# A nanobody against ribonuclease P protein component 2

The starting design is a 112-residue nanobody lying against a mostly helical face of ribonuclease P protein component 2 from a Nanoarchaeota archaeon. Every structure and every effect on binding here is computed, with nothing measured.

Target sequence: MKPVIPSLREKKRYLVFEIKSNTSFKQQSAEKAVTEEILKFIGTLGYSKAGVIFLKDNYKNNKGILRVGNKHVDEIKMALGLIKQIEKKNVQVNTIYVSGILNKAKKYLKED

Starting nanobody: EVQLVESGGGLVQAGGSLRLSCVASGITLSNSANAWYRQPPGNERDWVATIKDDRTGYADSVKGRFTVSRDNAKNTLYLQMNSLEPEDTATYYCWDYKAEIWGQGTLVTVSS

Predicted complex (target, then binder):
């Protein structure tokens, strides 16, 4: 049985989310809605443990990127799925890609 | 002892229905957020549905076909799956966020 490799410290994952709506939302509105829902769902301690960072410079076409700890991806997917409205408009927020490599995640920001 | 036990999986033809159950012991499901995830053969586990208090959320691929519910008196989480497609074939897991535990999973196979 192999020991745990010392360099296997908590890794980051880049979660690409998509906001499905008839409305395009500015980065600041999307960030507010997403981070507030995650905080509401997992609490302040959970938010800190998950290491959630909204990547402000990587928002385009109603899609954005969250950096999260690799052990917390599932709970963030769950929290995003509970978002129903942004700016009082109905939305569906989907996780469309997860990667350990930011440049791969960025490719998913393009328009379909 | 804290446990989540899924049941109700099986083989079903496309267009059919199944109801999955997840019975919790040692914890109270209503004190937490509960979710269903699924792992298709050879793929990563992916989020399906969440219930927290009276709020529910669904992955886009299952919305309108699947319904998550909870019977608090029976401490049981349910997933009603209608209009099943071959792409729904997976091992389905229930998850309790606060306890951070998974069930053992129940296999659903949808044949065409």
């Amino acid at each position: 049985m192999k020991p745990v490799i010392p360099s296997l410290r908590e890794k980051k994952r880049y979660l690409v989310f998509e906001i499905k709506s008839n409305t395009s939302f500015k980065q600041q509105s999307a960030e507010k809605a997403v981070t507030e829902e995650i905080l509401k769902f997992i609490g302040t301690l959970g938010y800190s443990k998950a290491g959630v960072i909204f990547l402000k410079d990587n928002y385009k076409n109603n899609k954005g990127i969250l950096r999260v700890g690799n052990k917390h991806v599932d709970e963030i997917k769950m929290a995003l799925g509970l978002i129903k409205q942004i700016e009082k408009k109905n939305v569906q927020v989907n996780t469309i890609y997860v990667s350990g490599i930011l440049n791969k995640a960025k490719k998913y920001l393009k328009e379909d | 002892e804290v446990q989540l036990v899924e049941s109700g999986g099986g083989l079903v033809q496309a267009g059919g229905s199944l109801r999955l159950s997840c019975v919790a012991s040692g914890i109270t499901l209503s004190n937490s957020a509960n979710a269903w995830y699924r792992q298709p053969p050879g793929n990563e586990r992916d989020w399906v549905a969440t219930i927290k208090d009276d709020r529910t959320g669904y992955a886009d691929s299952v919305k309108g076909r699947f319904t998550v519910s909870r019977d608090n008196a029976k401490n049981t989480l349910y997933l009603q799956m209608n209009s099943l497609e071959p792409e729904d074939t997976a091992t389905y897991y229930c998850w309790d966020y606060k306890a951070e535990i998974w069930g053992q999973g129940t296999l659903v196979t949808v044949s065409s």

Numbering runs sequentially along each chain, without an antibody scheme. The binder's Ala35, Trp47, Thr50, Trp95 and Tyr97 surround the target's Met78. At the edges, binder Arg45 and Arg55 form salt bridges with target Asp74 and Glu37, respectively. Each trial mutates the incumbent, the best design so far.

## CDR2 and CDR3

Problem: Trial 1 combines G57D, Y58F and Y97P. Binder Gly57 grazes target Gly81, Leu82 and Lys84, Tyr58 makes a backbone hydrogen bond to Gln92, and Tyr97 rests on Ile42, Glu75 and Met78. This variant and the incumbent bind about equally: true or false?

Solution: False; predicted binding is far worse. No reliable pose emerges, and the three mutations cannot be separated.

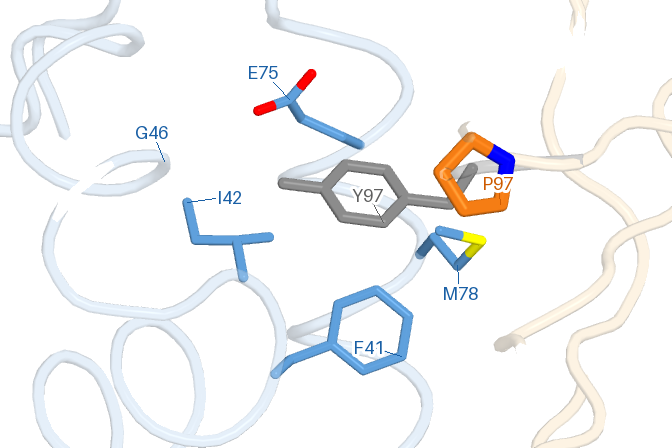
Y97P, overlaid on the earlier pose near target Ile42, Glu75 and Met78, with the old side chain gray, the new one orange and target residues blue. Dashes in these pictures mark polar contacts in a single prediction; only those that persist from model to model count as bonds in the text.

Problem: Trial 2 makes G57W alone, at the glycine skimming target Gly81, Leu82 and Lys84. How would binding shift?

Solution: It is predicted to weaken greatly, with no dependable pose. Tryptophan probably cannot fit so close to the target's helix.

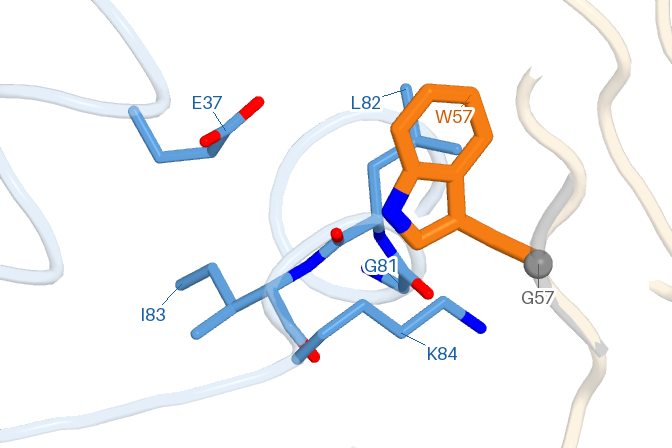
G57W, overlaid on the earlier pose near target Gly81, Leu82 and Lys84.

Problem: Trial 3 makes Y97R, replacing the CDR3 ring that lies on target Ile42, Glu75 and Met78. Is this a stronger binder?

Solution: Yes, it is predicted to be stronger, and it becomes the incumbent. Arg97 packs against target Phe41, Ile42 and Glu75 and forms a salt bridge with Glu75. Binder Lys52 also gains a hydrogen bond to the backbone of target Lys40. Arginine likely suits this spot because its long stem covers hydrophobic surface while its tip meets an acid.

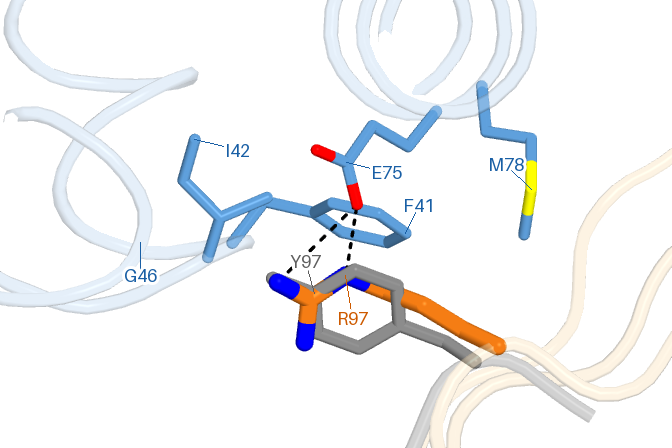
Y97R beside target Phe41, Ile42 and Glu75.

Problem: Trial 4 makes R97D, at the arginine paired with target Glu75. Would this make a poorer binder?

Solution: Yes, a far poorer one in the prediction, with no credible pose. Aspartate is short and would put negative charge near Glu75, likely trading attraction for repulsion.

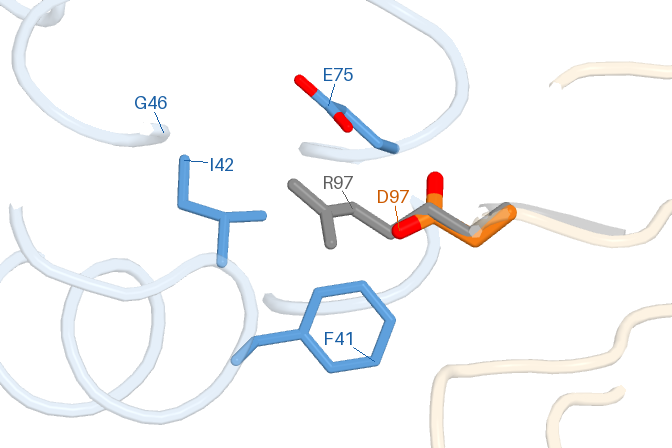
R97D, overlaid on the earlier pose near target Phe41, Ile42 and Glu75.

## Around the target's Phe41 and Leu82

Problem: Trial 5 combines T50V, R55Y and A59S. Binder Thr50 touches target Phe41, Met78 and Leu82. Arg55 pairs with Glu37 and leans on Leu82, close to the like charge of Lys40, while Ala59 brushes Gln92. Is binding preserved?

Solution: No, predicted binding is greatly reduced. Val50 keeps threonine's partners, Tyr55 retains only Leu82, and Ser59 has no stable contact. The pose shifts, taking binder Ala35 and Tyr37 off target Met78, and Trp47 off Lys77. The missing salt bridge may contribute, though no mutation is isolated.

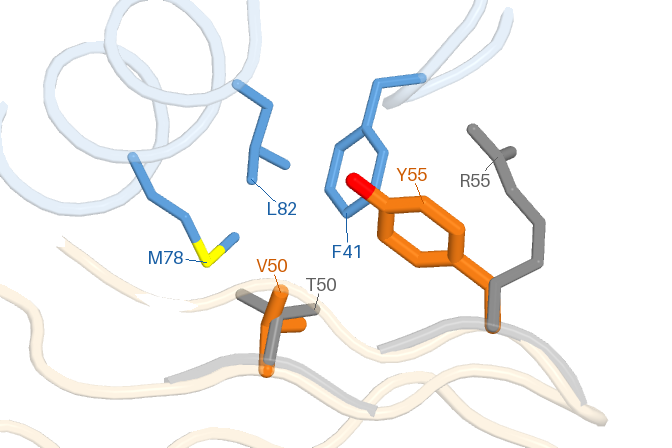
R55Y and T50V near target Phe41, Met78 and Leu82, with the old binder overlaid on the new pose.

Problem: Trial 6 brings A33G, T50A and R55M. Binder Ala33 and Thr50 both touch target Phe41, and Arg55 pairs with Glu37. With only these differences, would binding stay the same?

Solution: No, computed binding falls sharply, and no pose is trustworthy. Trimming two packing residues and removing a charge could each play a part.

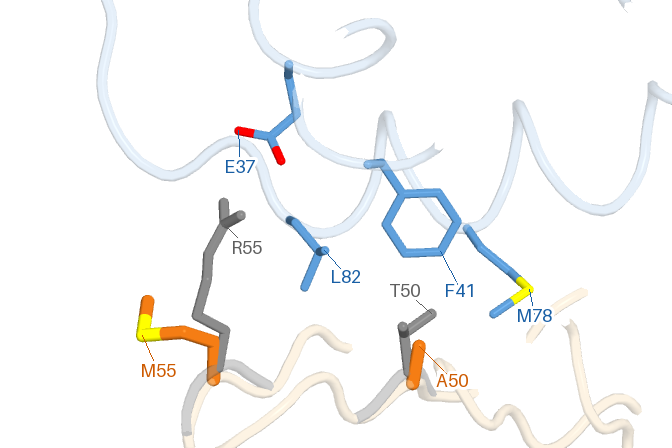
R55M and T50A, overlaid on the earlier pose near target Glu37, Phe41, Met78 and Leu82.

Problem: Trial 7 makes A33L, enlarging the CDR1 residue against target Phe41. Variant and incumbent bind about equally: true or false?

Solution: False; the variant is predicted to bind far worse and finds no convincing pose. A space that holds alanine's methyl group is probably too tight for leucine.

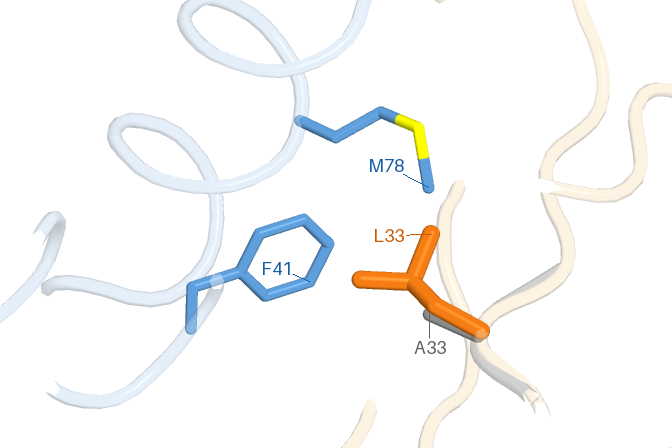
A33L, overlaid on the earlier pose near target Phe41 and Met78.

Problem: Trial 8 makes Y58P, where the binder has a backbone hydrogen bond to target Gln92. How would binding shift?

Solution: It is expected to weaken. Pro58 loses that bond and only grazes target Lys84. Proline's rigid ring and missing amide hydrogen may suit this stretch of backbone poorly.

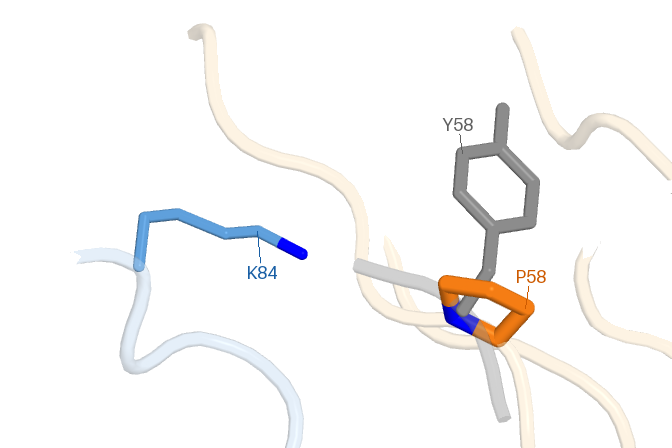
Y58P beside target Lys84.

Problem: Trial 9 combines A35T, R55G and G57A. Binder Ala35 sits on target Met78, Arg55 engages Glu37 and Leu82, and Gly57 skims Gly81 and Leu82. Is this a stronger binder?

Solution: No, it is predicted to be much weaker, with no reliable pose. Glycine cannot supply Arg55's salt bridge, but the other mutations may also matter.

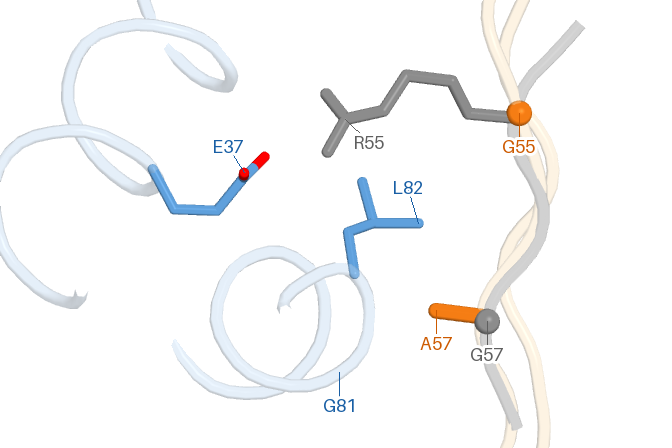
R55G and G57A, overlaid on the earlier pose near target Glu37, Gly81 and Leu82.

## Around the target's Met78

Problem: Trial 10 makes N34L, at a CDR1 residue that hardly reaches target Met78. Would this make a poorer binder?

Solution: No, predicted binding is about as good as before, and the incumbent stays. Leu34 is just as marginal a contact, which probably explains the tolerance. Binder Lys52 loses its bond to target Lys40 at little apparent cost.

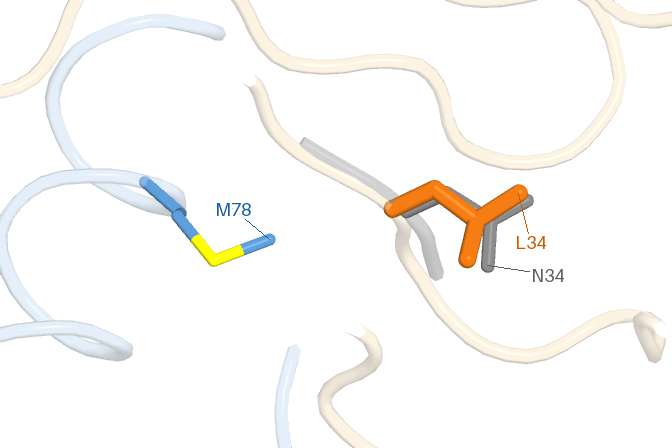
N34L beside target Met78.

Problem: Trial 11 combines N34L, W95I and R97T. Binder Asn34 grazes target Met78, Trp95 packs against it, and Arg97 meets Phe41, Ile42 and Glu75. Is binding preserved?

Solution: No, modelled binding is heavily reduced. Leu34 still grazes Met78, Ile95 has no lasting contact, and Thr97 touches Met78 but makes no salt bridge. The Lys52 bond disappears again. Since N34L alone is neutral, suspicion falls on the CDR3 pair.

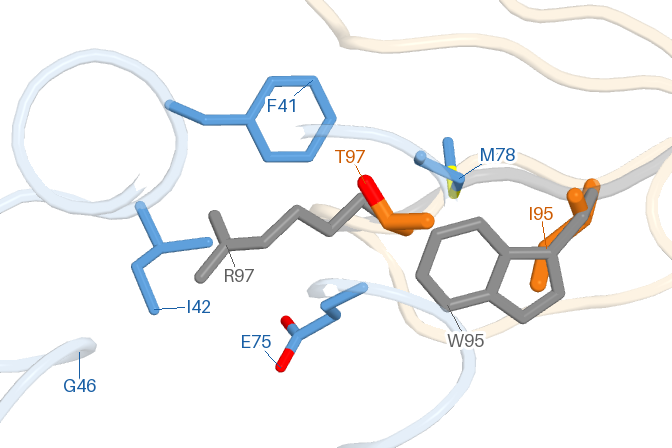
R97T and W95I near target Phe41, Ile42, Glu75 and Met78.

Problem: Trial 12 makes G57L, at the glycine just reaching target Gly81 and Leu82. With this single difference, would binding stay the same?

Solution: No, it is predicted to decrease. Leu57 packs on target Met78 and Gly81, while binder Lys52 gains Leu82 and Arg55 gains Lys84. However, binder Ala35 leaves Met78, and Tyr37 loses its packing and hydrogen bond with target Asp74. Leucine may act as a wedge, making local contacts while loosening others.

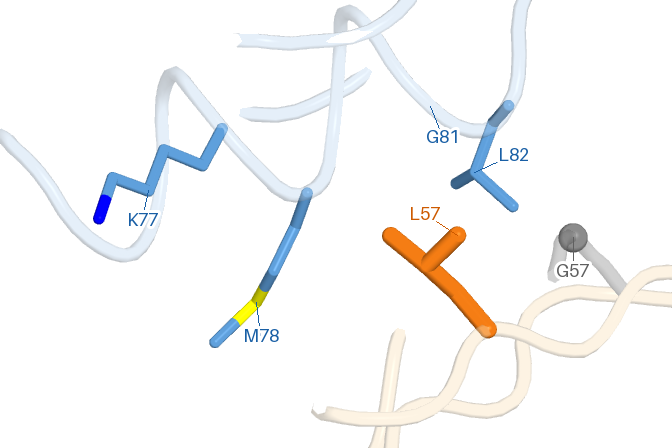
G57L beside target Met78, Gly81 and Leu82.

Problem: Trial 13 brings A35Q, A59G and W95Y. Binder Ala35 and Trp95 lie on target Met78, and Ala59 brushes Gln92. Variant and incumbent bind about equally: true or false?

Solution: False; computed binding is far worse, without a dependable pose. Disturbed packing around Met78 is plausible, but no single mutation can be blamed.

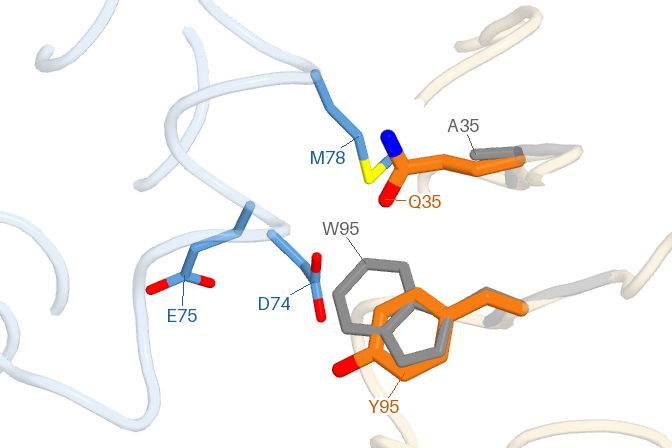
A35Q and W95Y, overlaid on the earlier pose near target Asp74, Glu75 and Met78.

## Across the three loops

Problem: Trial 14 combines G57A, Y58S and R97K. Binder Gly57 skims target Gly81 and Leu82, Tyr58 makes its backbone bond to Gln92, and Arg97 meets Phe41, Ile42 and Glu75. How would binding shift?

Solution: It is predicted to strengthen greatly, and this variant becomes the incumbent. Ala57 packs against Gly81 and Leu82, Ser58 has no steady partner, and Lys97 keeps Phe41 and the Glu75 salt bridge.

The pose shifts as well. Binder Tyr37 now hydrogen-bonds to target Asp74 without using that residue's backbone, Lys52 reaches Leu82, and Lys63 bonds to Asn94. Binder Ala35 eases off Met78, and Trp47 off Gly81. A methyl at position 57 may fill space without crowding, but the credit belongs to the trio: G57A also appears in the much weaker variant of trial 9.

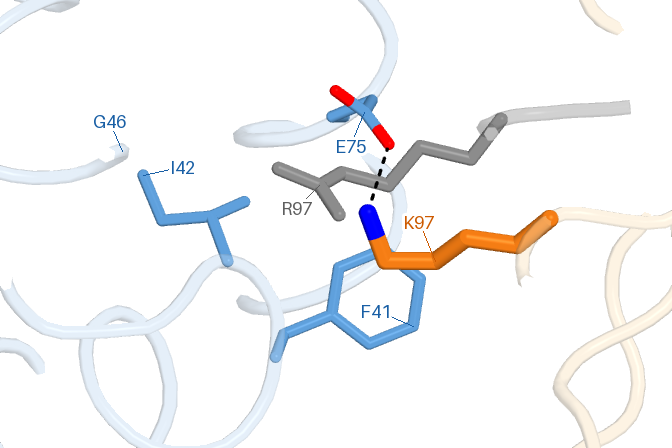
R97K beside target Phe41, Ile42 and Glu75.

Problem: Trial 15 makes T56D, where the binder has a backbone hydrogen bond to target Lys84. Is this a stronger binder?

Solution: No, it is predicted to bind about as well, and the incumbent stays. Asp56 keeps the bond, which presumably depends little on the side chain.

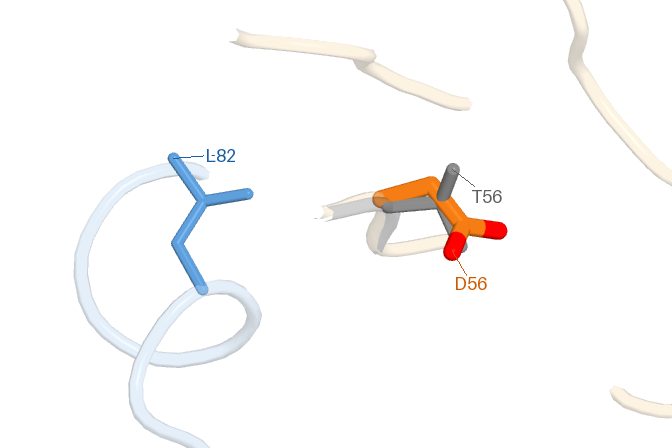
T56D near target Leu82.

Problem: Trial 16 combines A33I, T50F and K52R. Binder Ala33 touches target Phe41, Thr50 touches Met78, and Lys52 lies on Phe41 and Leu82. Would this make a poorer binder?

Solution: Yes, a much poorer one by prediction, with no credible pose. All three side chains grow, so crowding is likely, echoing A33L.

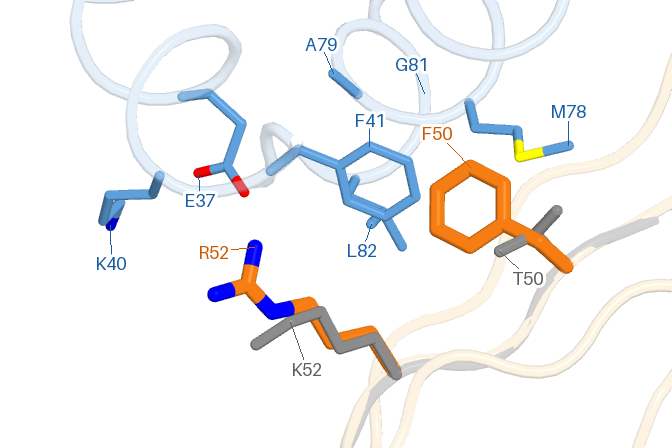
K52R and T50F, overlaid on the earlier pose near target Phe41, Met78 and Leu82.

Problem: Trial 17 makes A35K, at an alanine now only brushing target Met78. Is binding preserved?

Solution: No, predicted binding drops steeply. In a different pose, Lys35 forms a salt bridge with target Glu75, packs on Ile42 and hydrogen-bonds to its backbone. The long, charged side chain probably cannot fit the previous arrangement, and its new contacts do not compensate.

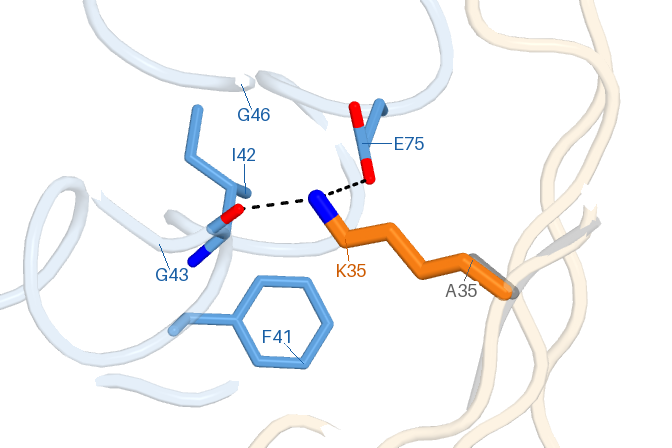
A35K near target Ile42 and Glu75, with the old binder overlaid on the new pose.

Problem: Trial 18 makes T56A, at the threonine with the backbone bond to target Lys84. With only this difference, would binding stay the same?

Solution: Yes, predicted binding is about the same, and the incumbent stays. Ala56 keeps the bond, again suggesting that the backbone does the work, although binder Tyr37 loses its hydrogen bond to target Asp74.

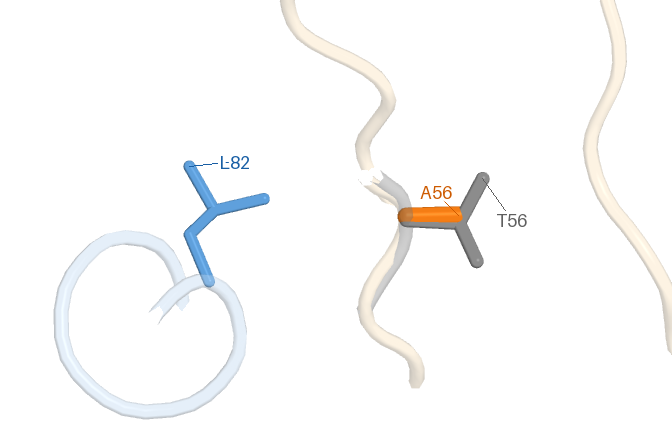
T56A near target Leu82.

## The whole interface

The best design comes from trial 14 and differs from the start by G57A, Y58S and Y97K. Its modelled interface is confident, and its predicted binding is far better than the starting design's.

Final nanobody: EVQLVESGGGLVQAGGSLRLSCVASGITLSNSANAWYRQPPGNERDWVATIKDDRTASADSVKGRFTVSRDNAKNTLYLQMNSLEPEDTATYYCWDKKAEIWGQGTLVTVSS

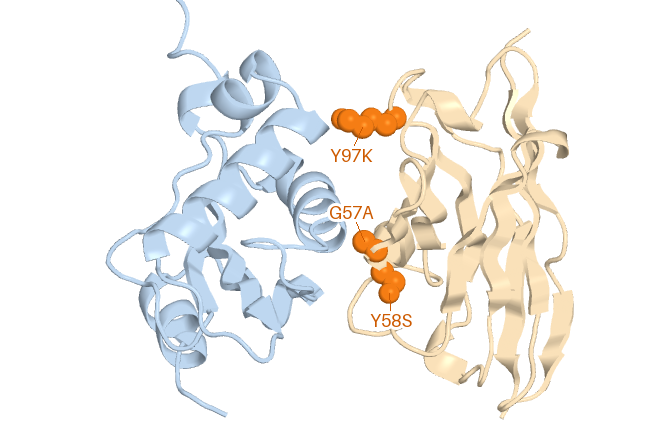
The final complex, with the target pale blue, the binder pale orange and side chains that differ from the start as orange spheres.

The predictions favor a binder that covers the target's hydrophobic Phe41, Met78 and Leu82 and pairs with the acids beside them. Binder position 97 prefers a long, positive side chain, lysine or arginine, for target Glu75. Binder Arg55, facing Glu37, also appears worth keeping, although it is only ever replaced alongside other mutations.

Binder Tyr37, Trp47 and Trp95 provide aromatic packing around Met78, joined by Thr50, while Lys52 covers Phe41 and Leu82. Their individual importance is inferred from contacts, since none is mutated alone. Binder positions 34 and 56 tolerate the substitutions tried.

The predictions also favor small residues at binder positions 33, 35 and 57, each an alanine in the best design. They argue against bulk at those positions, proline at 58 and negative charge at 97.